Designing an antibody Fv against an anti-sigma factor antagonist

The target is an anti-sigma factor antagonist from Acanthopleuribacteraceae, with this sequence: MTVKCDTLDNLTVIRVAGRLDSVTCSELEDKTLRTIGAGQHNLILDLSEVPFISSAGLRVILIATKKVHGQGKLVLCGLKAQVREIIEMAGFHNIIKVYDDLEGAKAVFG

The binder is an antibody Fv with a heavy chain (HC) and a light chain (LC), starting as: VH: EVQLVQSGAEVKKPGSSVKVSCKASGYTFTDHPMHWVRQAPGQGLEWIGYIDPEDGETKYAQKFQGRVTLTSDKSTSTAYMELSSLRSEDTAVYYCARKEPLMFALDVWGQGTTVTVSS VL: DIQMTQSPSSLSASVGDRVTITCRASEHVLILLSWYQQKPGKVPKLLIYNADFLNEGVPSRFSGSGSGTDFTLTISSLQPEDVATYYCQHSLNNIFTFGQGTRLEIK

This is the structural model for those sequences.
């Protein structure tokens, strides 16, 4: 699993590749929380190279969403079919905006 | 302060209907789905369904499908539960409870409305 | 439908005891599990949400753990005011199902 962050102005794109599970999710949590702690409250989580997300991965997304709430927003993009199904079963799509790809997600931040 | 205030106790005959109201205050009504839960005497909690006041979306527990109708009125911040074809086993306390979306849980509960169904 | 089974159905413990209540889902519910406390004659109160997050104003002696199918509510040091029935509840697919409850009493 790899995590890459690219910040432009007041938008940070966090790209994840590989499984988001209990073994791998701590790196994403650390980088996301550091980004928010540095003052970045507008986040895109690009999951286009993530084939699987576990309960631990969902927890990281929730923590980040709660942390930016009121100051900015976190959105998701590029969900593969299995990950989209898990996101929808959990109801996360009702509290987090989901976009087809990174370009669509970036457009929301202007 | 967030509050849910329900209508008063009802005594109904079998075969009739009951409509319970739940008036919300202290928050933006359309930001939180409203759930309904009942508790028969001496029994546990039983989920009935929800309504999302933002768009009117509803979902009902299978047991109540066809007998329950959930509605809301944005202008009065009030949710309603109507249960038809009442039977004696519908005797219970009926609660409204709001969902906190980020918690996926019921964080504020109404005081409950006792519905008694007897002949 | 997903069934939620709590264990034990009832228990007695002494003030100061560590109390553990379990909840098992018949299917995987991710982390979408909450715990409620209902004191006699009172309305239910949310204690724990999303498996292990403590709700605002809930004493820190309460904690939750688990994911998937097996979940635990723990009271680290039982207090007299903790006499209540405790319910777990899942919310997978926006369907809310409660466990049958666990009645907790003081010896």
């Amino acid at each position: 699993m790899t995590v890459k962050c690219d910040t432009l102005d007041n938008l940070t794109v966090i790209r994840v590749a590989g499984r988001l599970d209990s073994v791998t999710c701590s790196e994403l949590e650390d980088k996301t929380l550091r980004t928010i702690g540095a003052g970045q409250h507008n986040l895109i989580l690009d999951l286009s190279e993530v084939p699987f997300i576990s309960s631990a991965g969902l927890r990281v997304i929730l923590i980040a969403t709660k942390k930016v709430h009121g100051q900015g927003k976190l959105v998701l993009c590029g969900l593969k079919a299995q990950v989209r199904e898990i996101i929808e079963m959990a109801g996360f799509h009702n509290i987090i905006k989901v976009y087809d790809d990174l370009e669509g997600a970036k457009a929301v931040f202007g | 302060e967030v509050q849910l205030v329900q209508s008063g106790a009802e005594v109904k005959k079998p075969g009739s209907s009951v409509k319970v109201s739940c008036k919300a205050s202290g928050y933006t009504f359309t930001d939180h789905p409203m759930h309904w839960v009942r508790q028969a005497p001496g029994q546990g909690l039983e989920w009935i369904g929800y309504i999302d006041p933002e768009d009117g979306e509803t979902k009902y527990a299978q047991k109540f499908q066809g007998r329950v109708t959930l509605t809301s009125d944005k202008s009065t911040s009030t949710a309603y539960m109507e249960l038809s074809s009442l039977r004696s086993e519908d005797t219970a306390v009926y609660y409204c409870a709001r969902k906190e979306p980020l918690m996926f849980a019921l964080d504020v509960w109404g005081q409950g409305t006792t519905v008694t169904v007897s002949s | 439908d997903i069934q939620m089974t709590q264990s034990p159905s009832s228990l007695s413990a002494s003030v100061g005891d560590r109390v553990t209540i379990t909840c098992r889902a018949s299917e995987h519910v991710l982390i979408l599990l909450s715990w409620y406390q209902q004191k006699p004659g009172k309305v239910p109160k949310l204690l724990i949400y999303n498996a292990d997050f403590l709700n605002e104003g809930v004493p820190s002696r309460f904690s939750g753990s688990g994911s998937g199918t097996d979940f635990t509510l723990t009271i680290s040091s039982l207090q007299p005011e903790d006499v209540a029935t405790y319910y777990c509840q899942h919310s997978l697919n926006n369907i809310f199902t409660f466990g049958q409850g666990t009645r907790l009493e003081i010896k």

The site is a largely helical patch of the target, where hydrophobic Leu58, Leu62, Met89, Ala90, Phe92 and Ile95 lie alongside positively charged Arg59 and Lys66. Binder residues always carry HC or LC, and residues without a prefix belong to the target. Numbering runs sequentially along each chain and follows no antibody scheme.

All structures and binding outcomes here are computed, not measured. Each mutant is made from, and compared with, the best design so far, called the reference.

1. What verdict would you give LC I31F with LC N94Q? LC Ile31, in CDR-L1, rests against the target's Ser55 and Arg59, while LC Asn94, in CDR-L3, only grazes the target's Asn94. Result: Favourable; predicted binding goes up sharply, and this mutant becomes the reference. LC Phe31 keeps both contacts, adds Leu58, Leu62 and Phe92, and makes a backbone hydrogen bond to Ser55. LC Gln94 remains peripheral, and LC Asn50 trades its Leu62 contact for a backbone hydrogen bond to Arg59. The ring plausibly covers hydrophobic surface that isoleucine cannot reach, though either substitution may contribute.

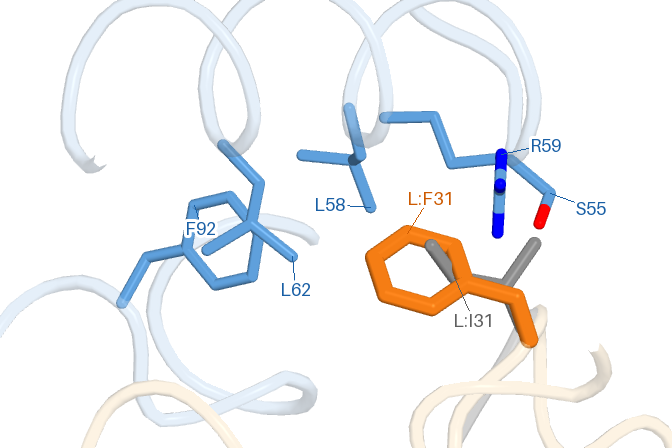
LC I31F beside Ser55, Leu58, Arg59, Leu62 and Phe92, with the old side chain gray, the new one orange and target residues blue. Here and below, any dashes link polar atoms that lie close in one sampled model; a bond that most other predictions lack is treated as absent in the text.

2. What's the verdict on HC L102F with HC F104W, both in CDR-H3? HC Leu102 touches Lys66, His69 and Ile95, and HC Phe104 lies against Gly91, Phe92 and Ile95. Result: Unfavourable, with weaker predicted binding. Both positions keep their partners, and HC Trp104 adds Leu62 and a hydrogen bond to the Ala90 backbone, while LC Tyr49 loses its hydrogen bond to Lys66. The added bulk may shift the fit, but the contacts do not clearly explain the decline.

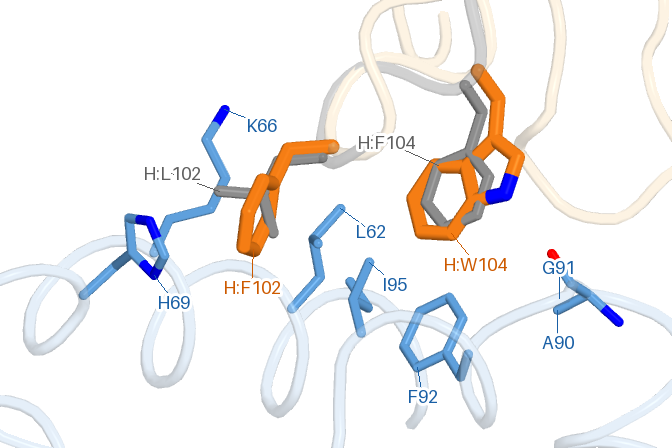
HC L102F and HC F104W among target residues including Leu62, Lys66, Ala90, Phe92 and Ile95.

3. How would you evaluate the effect of HC F104W alone, which enlarges the ring facing Gly91, Phe92 and Ile95? Result: Predicted affinity decreases greatly. The mutant has no reliably modelled pose, so its contacts are unknown. Tryptophan is probably too large for this spot, and the milder loss in mutant 2 suggests that HC Phe102 partly compensates for it.

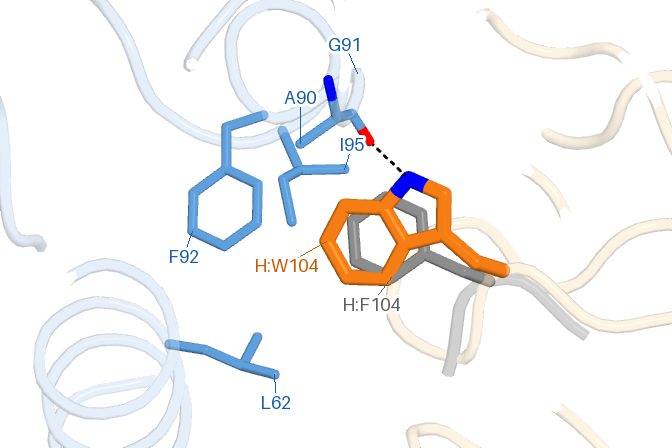
HC F104W with the target's Leu62, Ala90, Gly91, Phe92 and Ile95.

4. Do you expect tighter or looser binding after LC L30N? LC Leu30, in CDR-L1, contacts Ser55 and Ala90 in the reference. Result: Much looser, by prediction, and the binder cannot be placed with confidence. Asparagine is close to leucine in size, so the likely problem is polarity: an amide is costly to bury without hydrogen-bonding partners.

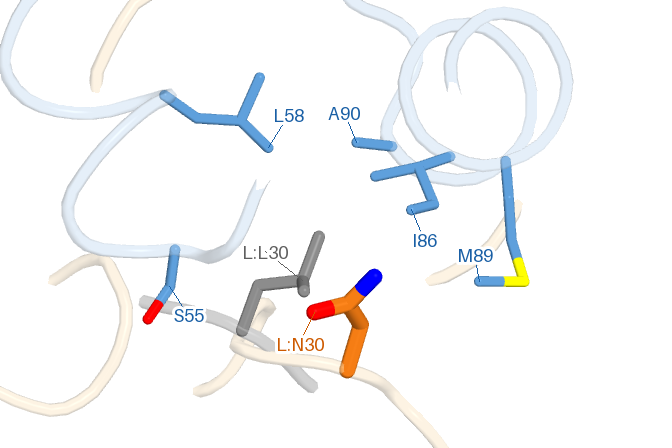
LC L30N with the target's Ser55, Leu58, Ile86, Met89 and Ala90.

5. What verdict would you give LC L30Q with LC F31R? The leucine meets Ser55 and Ala90, and the phenylalanine spans Ser55, Leu58, Arg59, Leu62 and Phe92. Result: Unfavourable; predicted binding goes down steeply, and no dependable pose emerges. Two polar side chains presumably suit this hydrophobic surface poorly, and the new arginine may also be repelled by Arg59.

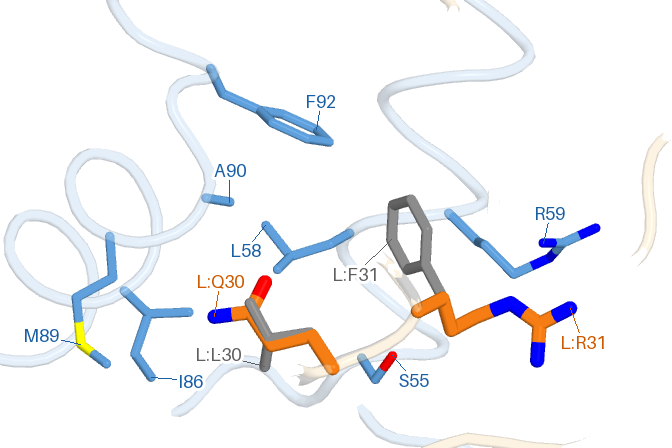
LC L30Q and LC F31R, laid onto the reference's pose, near the target's Ser55, Leu58, Arg59, Ala90 and Phe92.

6. What's the verdict on HC F104G with LC Q94H? HC Phe104 covers Gly91, Phe92 and Ile95, whereas LC Gln94 just brushes the target's His93 and Asn94. Result: Unfavourable, with far weaker predicted binding. The pose is too uncertain to read. Glycine removes the whole ring and makes CDR-H3 more flexible, which seems the likelier cause, although the histidine is not tested separately.

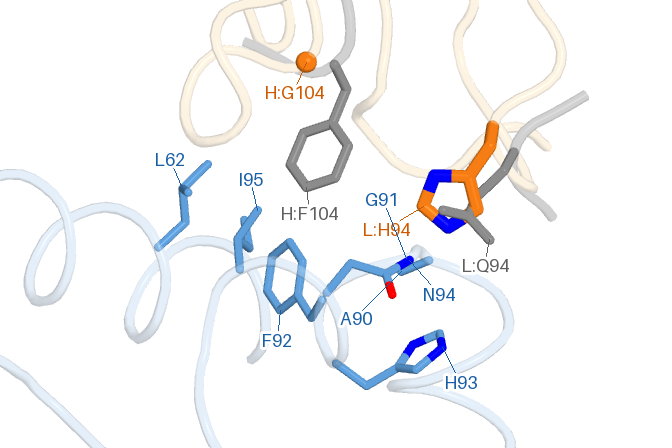
HC F104G and LC Q94H with the target's Leu62 and the stretch from Ala90 to Ile95.

7. How would you evaluate HC L102F with LC F31M? The leucine touches Lys66, His69 and Ile95, and the phenylalanine touches Ser55, Leu58, Arg59, Leu62 and Phe92. Result: No discernible effect on predicted affinity, so the reference stays. HC Phe102 keeps the leucine's partners, LC Met31 holds only Ser55 and Phe92, and LC Asn50 loses its bond to Arg59. Methionine may be an adequate hydrophobic substitute, or a gain on the heavy chain may mask a loss on the light chain.

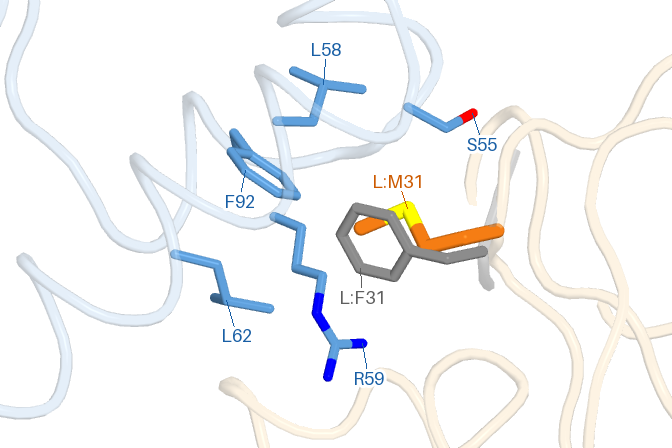
LC F31M with the target's Ser55, Leu58, Arg59, Leu62 and Phe92.

8. Would you predict tighter or looser binding after HC D52K? HC Asp52, in CDR-H2, has no consistent contact with the target. Result: Tighter in the prediction, and this mutant becomes the reference. HC Lys52 makes only glancing contact with the target's Asn94, too little to explain the gain. Reversing the charge may improve the electrostatics at the rim, or the longer side chain may reach a polar partner more easily.

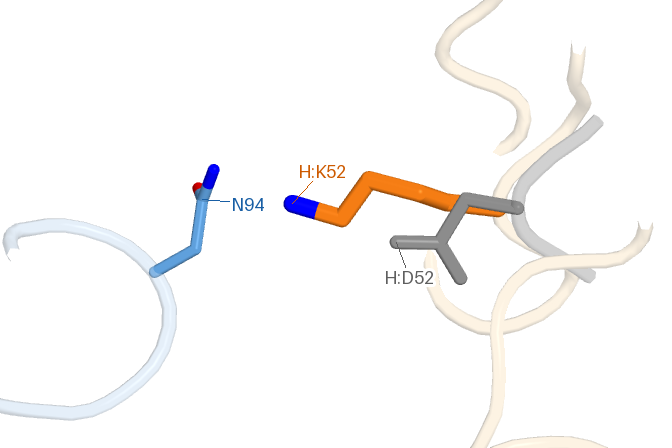
HC D52K beside the target's Asn94.

9. What verdict would you give LC F31I with LC N55Q? LC Phe31 lies against Leu58, Arg59, Leu62 and Phe92 and has a backbone hydrogen bond to Ser55, while LC Asn55, in CDR-L2, has no lasting target contact. Result: Unfavourable; computed binding goes down markedly. LC Ile31 reaches only Ser55 and Arg59, and LC Gln55 finds no partner. LC Asn50 switches from Arg59 back to Leu62, HC Leu102 loses Lys66, and LC Leu30 loses Ser55. This roughly mirrors mutant 1, pointing to the ring as the likely cause in both.

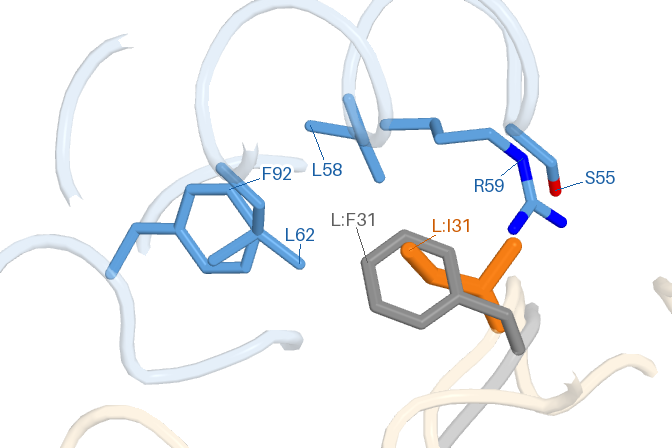
LC F31I with the target's Ser55, Leu58, Arg59, Leu62 and Phe92.

10. What's the verdict on LC Y49M with LC L92F? The framework residue LC Tyr49 now only skims Lys66, and LC Leu92, in CDR-L3, leans on Met89. Result: Unfavourable, with much weaker predicted binding. LC Met49 has no stable contact, and LC Phe92 still meets Met89. Elsewhere, HC Leu102 loses Ile95, LC Phe53 loses Arg59, and LC Asn93 loses its packing against Met89. HC Met103 gains Lys66 and LC Gln94 bonds to the target's Asn94, apparently without compensating. Either substitution could be unsettling the fit.

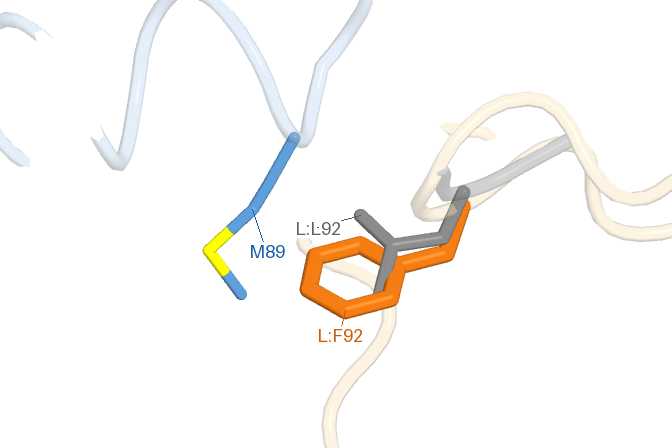
LC L92F beside the target's Met89.

11. How would you evaluate HC F104Y, which adds a hydroxyl to the ring lying on Gly91, Phe92 and Ile95? Result: Predicted affinity decreases greatly. HC Tyr104 keeps those contacts and even forms hydrogen bonds to the backbone of Ala90 and Gly91, while LC Gln94 loses its bond to the Met89 backbone. The new bonds may not repay the cost of stripping water from the hydroxyl and making room for it. As with tryptophan, more contacts need not mean a better fit.

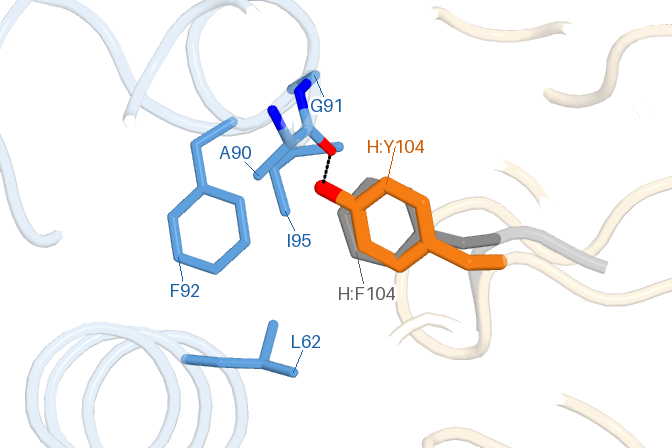
HC F104Y with the target's Leu62, Ala90, Gly91, Phe92 and Ile95.

12. Do you expect tighter or looser binding after HC L102V with LC F31W? The first shortens the side chain on Lys66, His69 and Ile95, and the second enlarges the ring on Leu58, Arg59, Leu62 and Phe92. Result: Far looser, as computed, with no trustworthy pose. Valine may fall short of its partners, tryptophan may crowd its own, or both may happen.

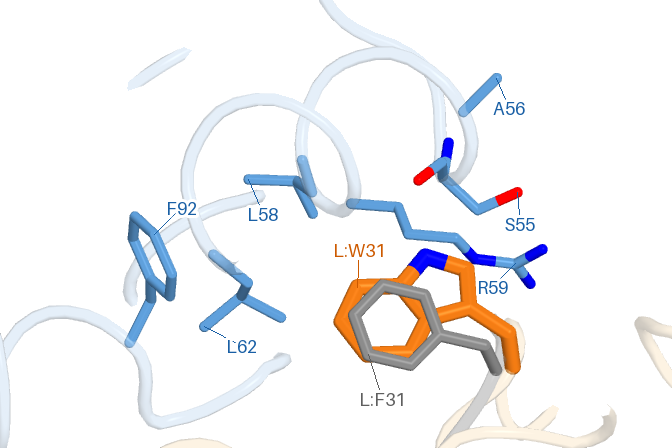
LC F31W with the target's Ser55, Ala56, Leu58, Arg59, Leu62 and Phe92.

13. What verdict would you give HC L102F with LC F53G? HC Leu102 contacts Lys66, His69 and Ile95, and LC Phe53, in CDR-L2, rests on Arg59. Result: Favourable; predicted binding goes up, and both substitutions enter the reference. HC Phe102 adds Thr65 to the leucine's partners. LC Gly53 makes no regular contact, LC Leu30 loses Ser55, and LC Phe31 loses its hydrogen bond to that serine. Broader coverage of the helix by the new ring is a plausible reason, though removing the CDR-L2 ring may help too.

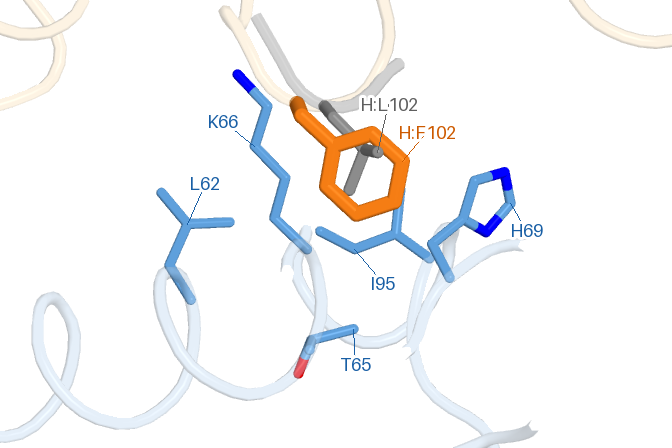
HC L102F with the target's Leu62, Thr65, Lys66, His69 and Ile95.

14. What's the verdict on HC F102N with LC N93M? HC Phe102 covers Thr65, Lys66, His69 and Ile95, while LC Asn93, in CDR-L3, touches Met89 and shares a backbone-to-backbone hydrogen bond with it. Result: Unfavourable, with far weaker predicted binding. LC Met93 preserves both interactions, but HC Asn102 only brushes Leu62 and Ile95, and LC Leu30 shifts from Leu58 to Ser55. Lost hydrophobic packing in CDR-H3 is the likelier cause.

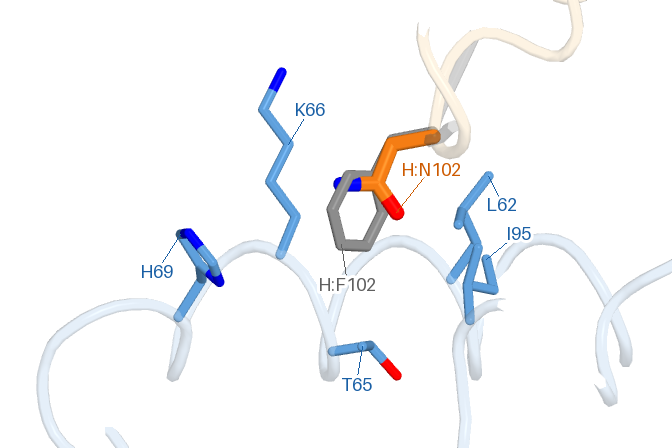
HC F102N with the target's Leu62, Thr65, Lys66, His69 and Ile95.

15. How would you evaluate HC F102L with LC F31I? Both restore starting residues, replacing one ring on Thr65, Lys66, His69 and Ile95 and another on Ser55, Leu58, Arg59, Leu62 and Phe92. Result: Predicted affinity decreases sharply. HC Leu102 gives up His69, and LC Ile31 gives up Leu58, Leu62 and Phe92. HC Lys52, LC Asn50 and LC Gln94 lose hydrogen bonds, though LC Tyr49 regains its bond to Lys66. The smaller side chains probably leave hydrophobic surface uncovered and seat the binder less well.

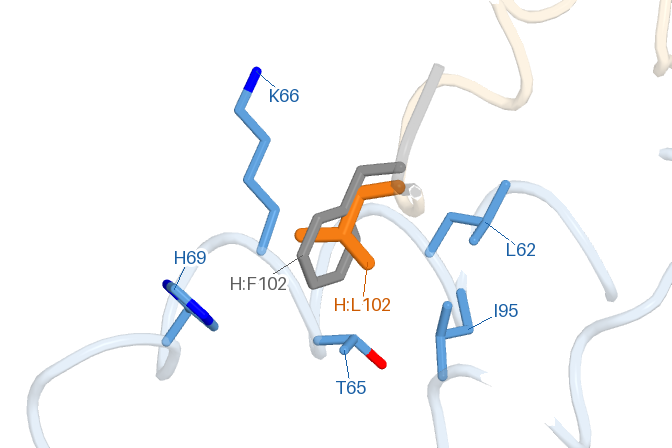
HC F102L with the target's Leu62, Thr65, Lys66, His69 and Ile95.

16. Would you predict tighter or looser binding after HC F102T alone, replacing the ring on Thr65, Lys66, His69 and Ile95? Result: Looser, by prediction. HC Thr102 touches just Leu62 and Lys66, and LC Leu30 loses Leu58. This single substitution isolates the position, and suggests that a small, partly polar side chain cannot bridge from His69 to Ile95 as the ring does.

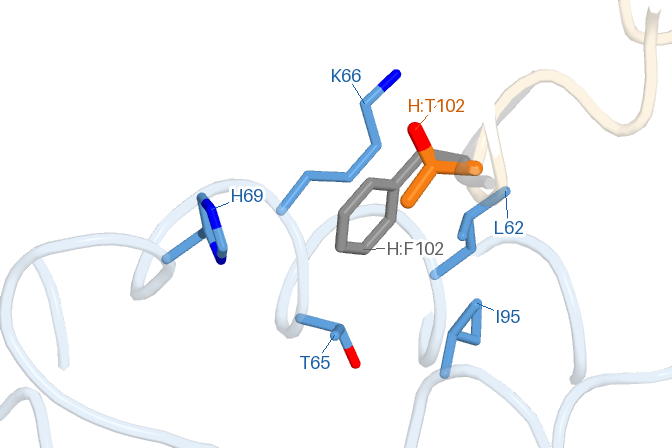
HC F102T with the target's Leu62, Thr65, Lys66, His69 and Ile95.

17. What verdict would you give HC P101L? HC Pro101, in CDR-H3, makes only faint contact with Ile95. Result: Neutral; predicted binding is about flat, and the reference stays. HC Leu101 now settles against Ile95, but HC Phe104 loses Gly91. The added packing may be offset by a change in the loop once proline no longer restrains it.

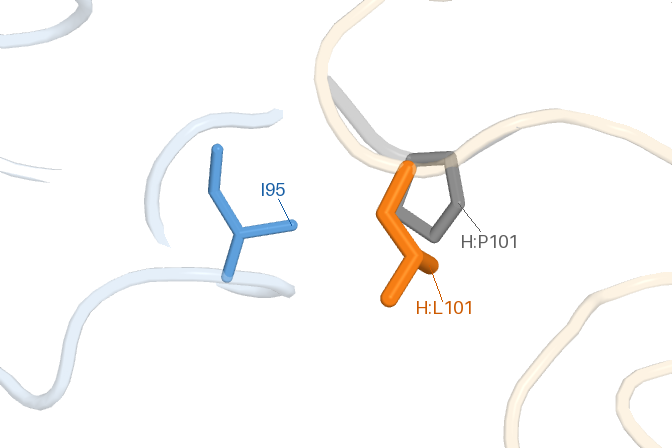
HC P101L beside the target's Ile95.

The best design overall is mutant 13, which carries HC D52K, HC L102F, LC I31F, LC F53G and LC N94Q. It is predicted to bind far better than the starting design, and its interface is modelled with confidence.

Its sequence is: VH: EVQLVQSGAEVKKPGSSVKVSCKASGYTFTDHPMHWVRQAPGQGLEWIGYIKPEDGETKYAQKFQGRVTLTSDKSTSTAYMELSSLRSEDTAVYYCARKEPFMFALDVWGQGTTVTVSS VL: DIQMTQSPSSLSASVGDRVTITCRASEHVLFLLSWYQQKPGKVPKLLIYNADGLNEGVPSRFSGSGSGTDFTLTISSLQPEDVATYYCQHSLNQIFTFGQGTRLEIK

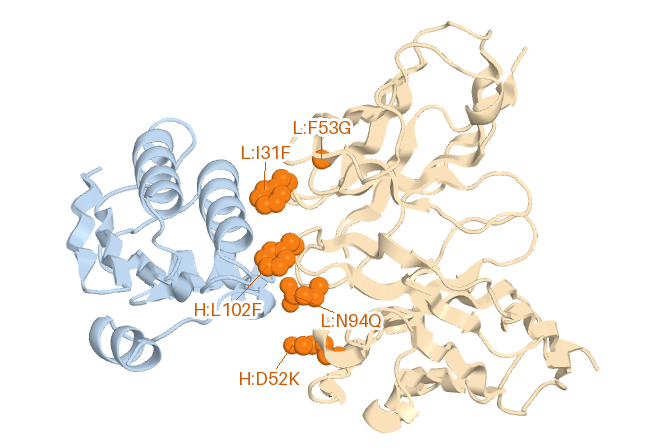
The whole final complex, with the target pale blue, the binder pale orange and side chains that differ from the start as orange spheres.

So what does this target want from a binder? The predictions favour three phenylalanines across its hydrophobic patch. HC Phe104 sits on Leu62, Gly91, Phe92 and Ile95 and appears to need a close fit, since tyrosine or tryptophan alone does great harm. LC Phe31 reaches Leu58, Leu62 and Phe92, and HC Phe102 spans Thr65, Lys66, His69 and Ile95. Leucine is workable at HC position 102, and methionine may be at LC position 31, though all evidence on the latter position comes from paired substitutions.

Around this core, the predictions favour a nonpolar LC Leu30 and lysine over aspartate at HC position 52, where it hydrogen-bonds to the target's Asn94 in the final model. That model also has LC Asp52 in a salt bridge with Arg59, LC Leu32 on Ala90, LC Leu92 on Met89, and CDR-L3 hydrogen bonds to the backbone of Glu88 and Met89, although none of these is tested alone. The ring at LC position 53 appears dispensable. The predictions argue against polar side chains at LC positions 30 and 31, small ones at HC position 102, and enlarging the ring at HC position 104, even when that adds a hydrogen bond.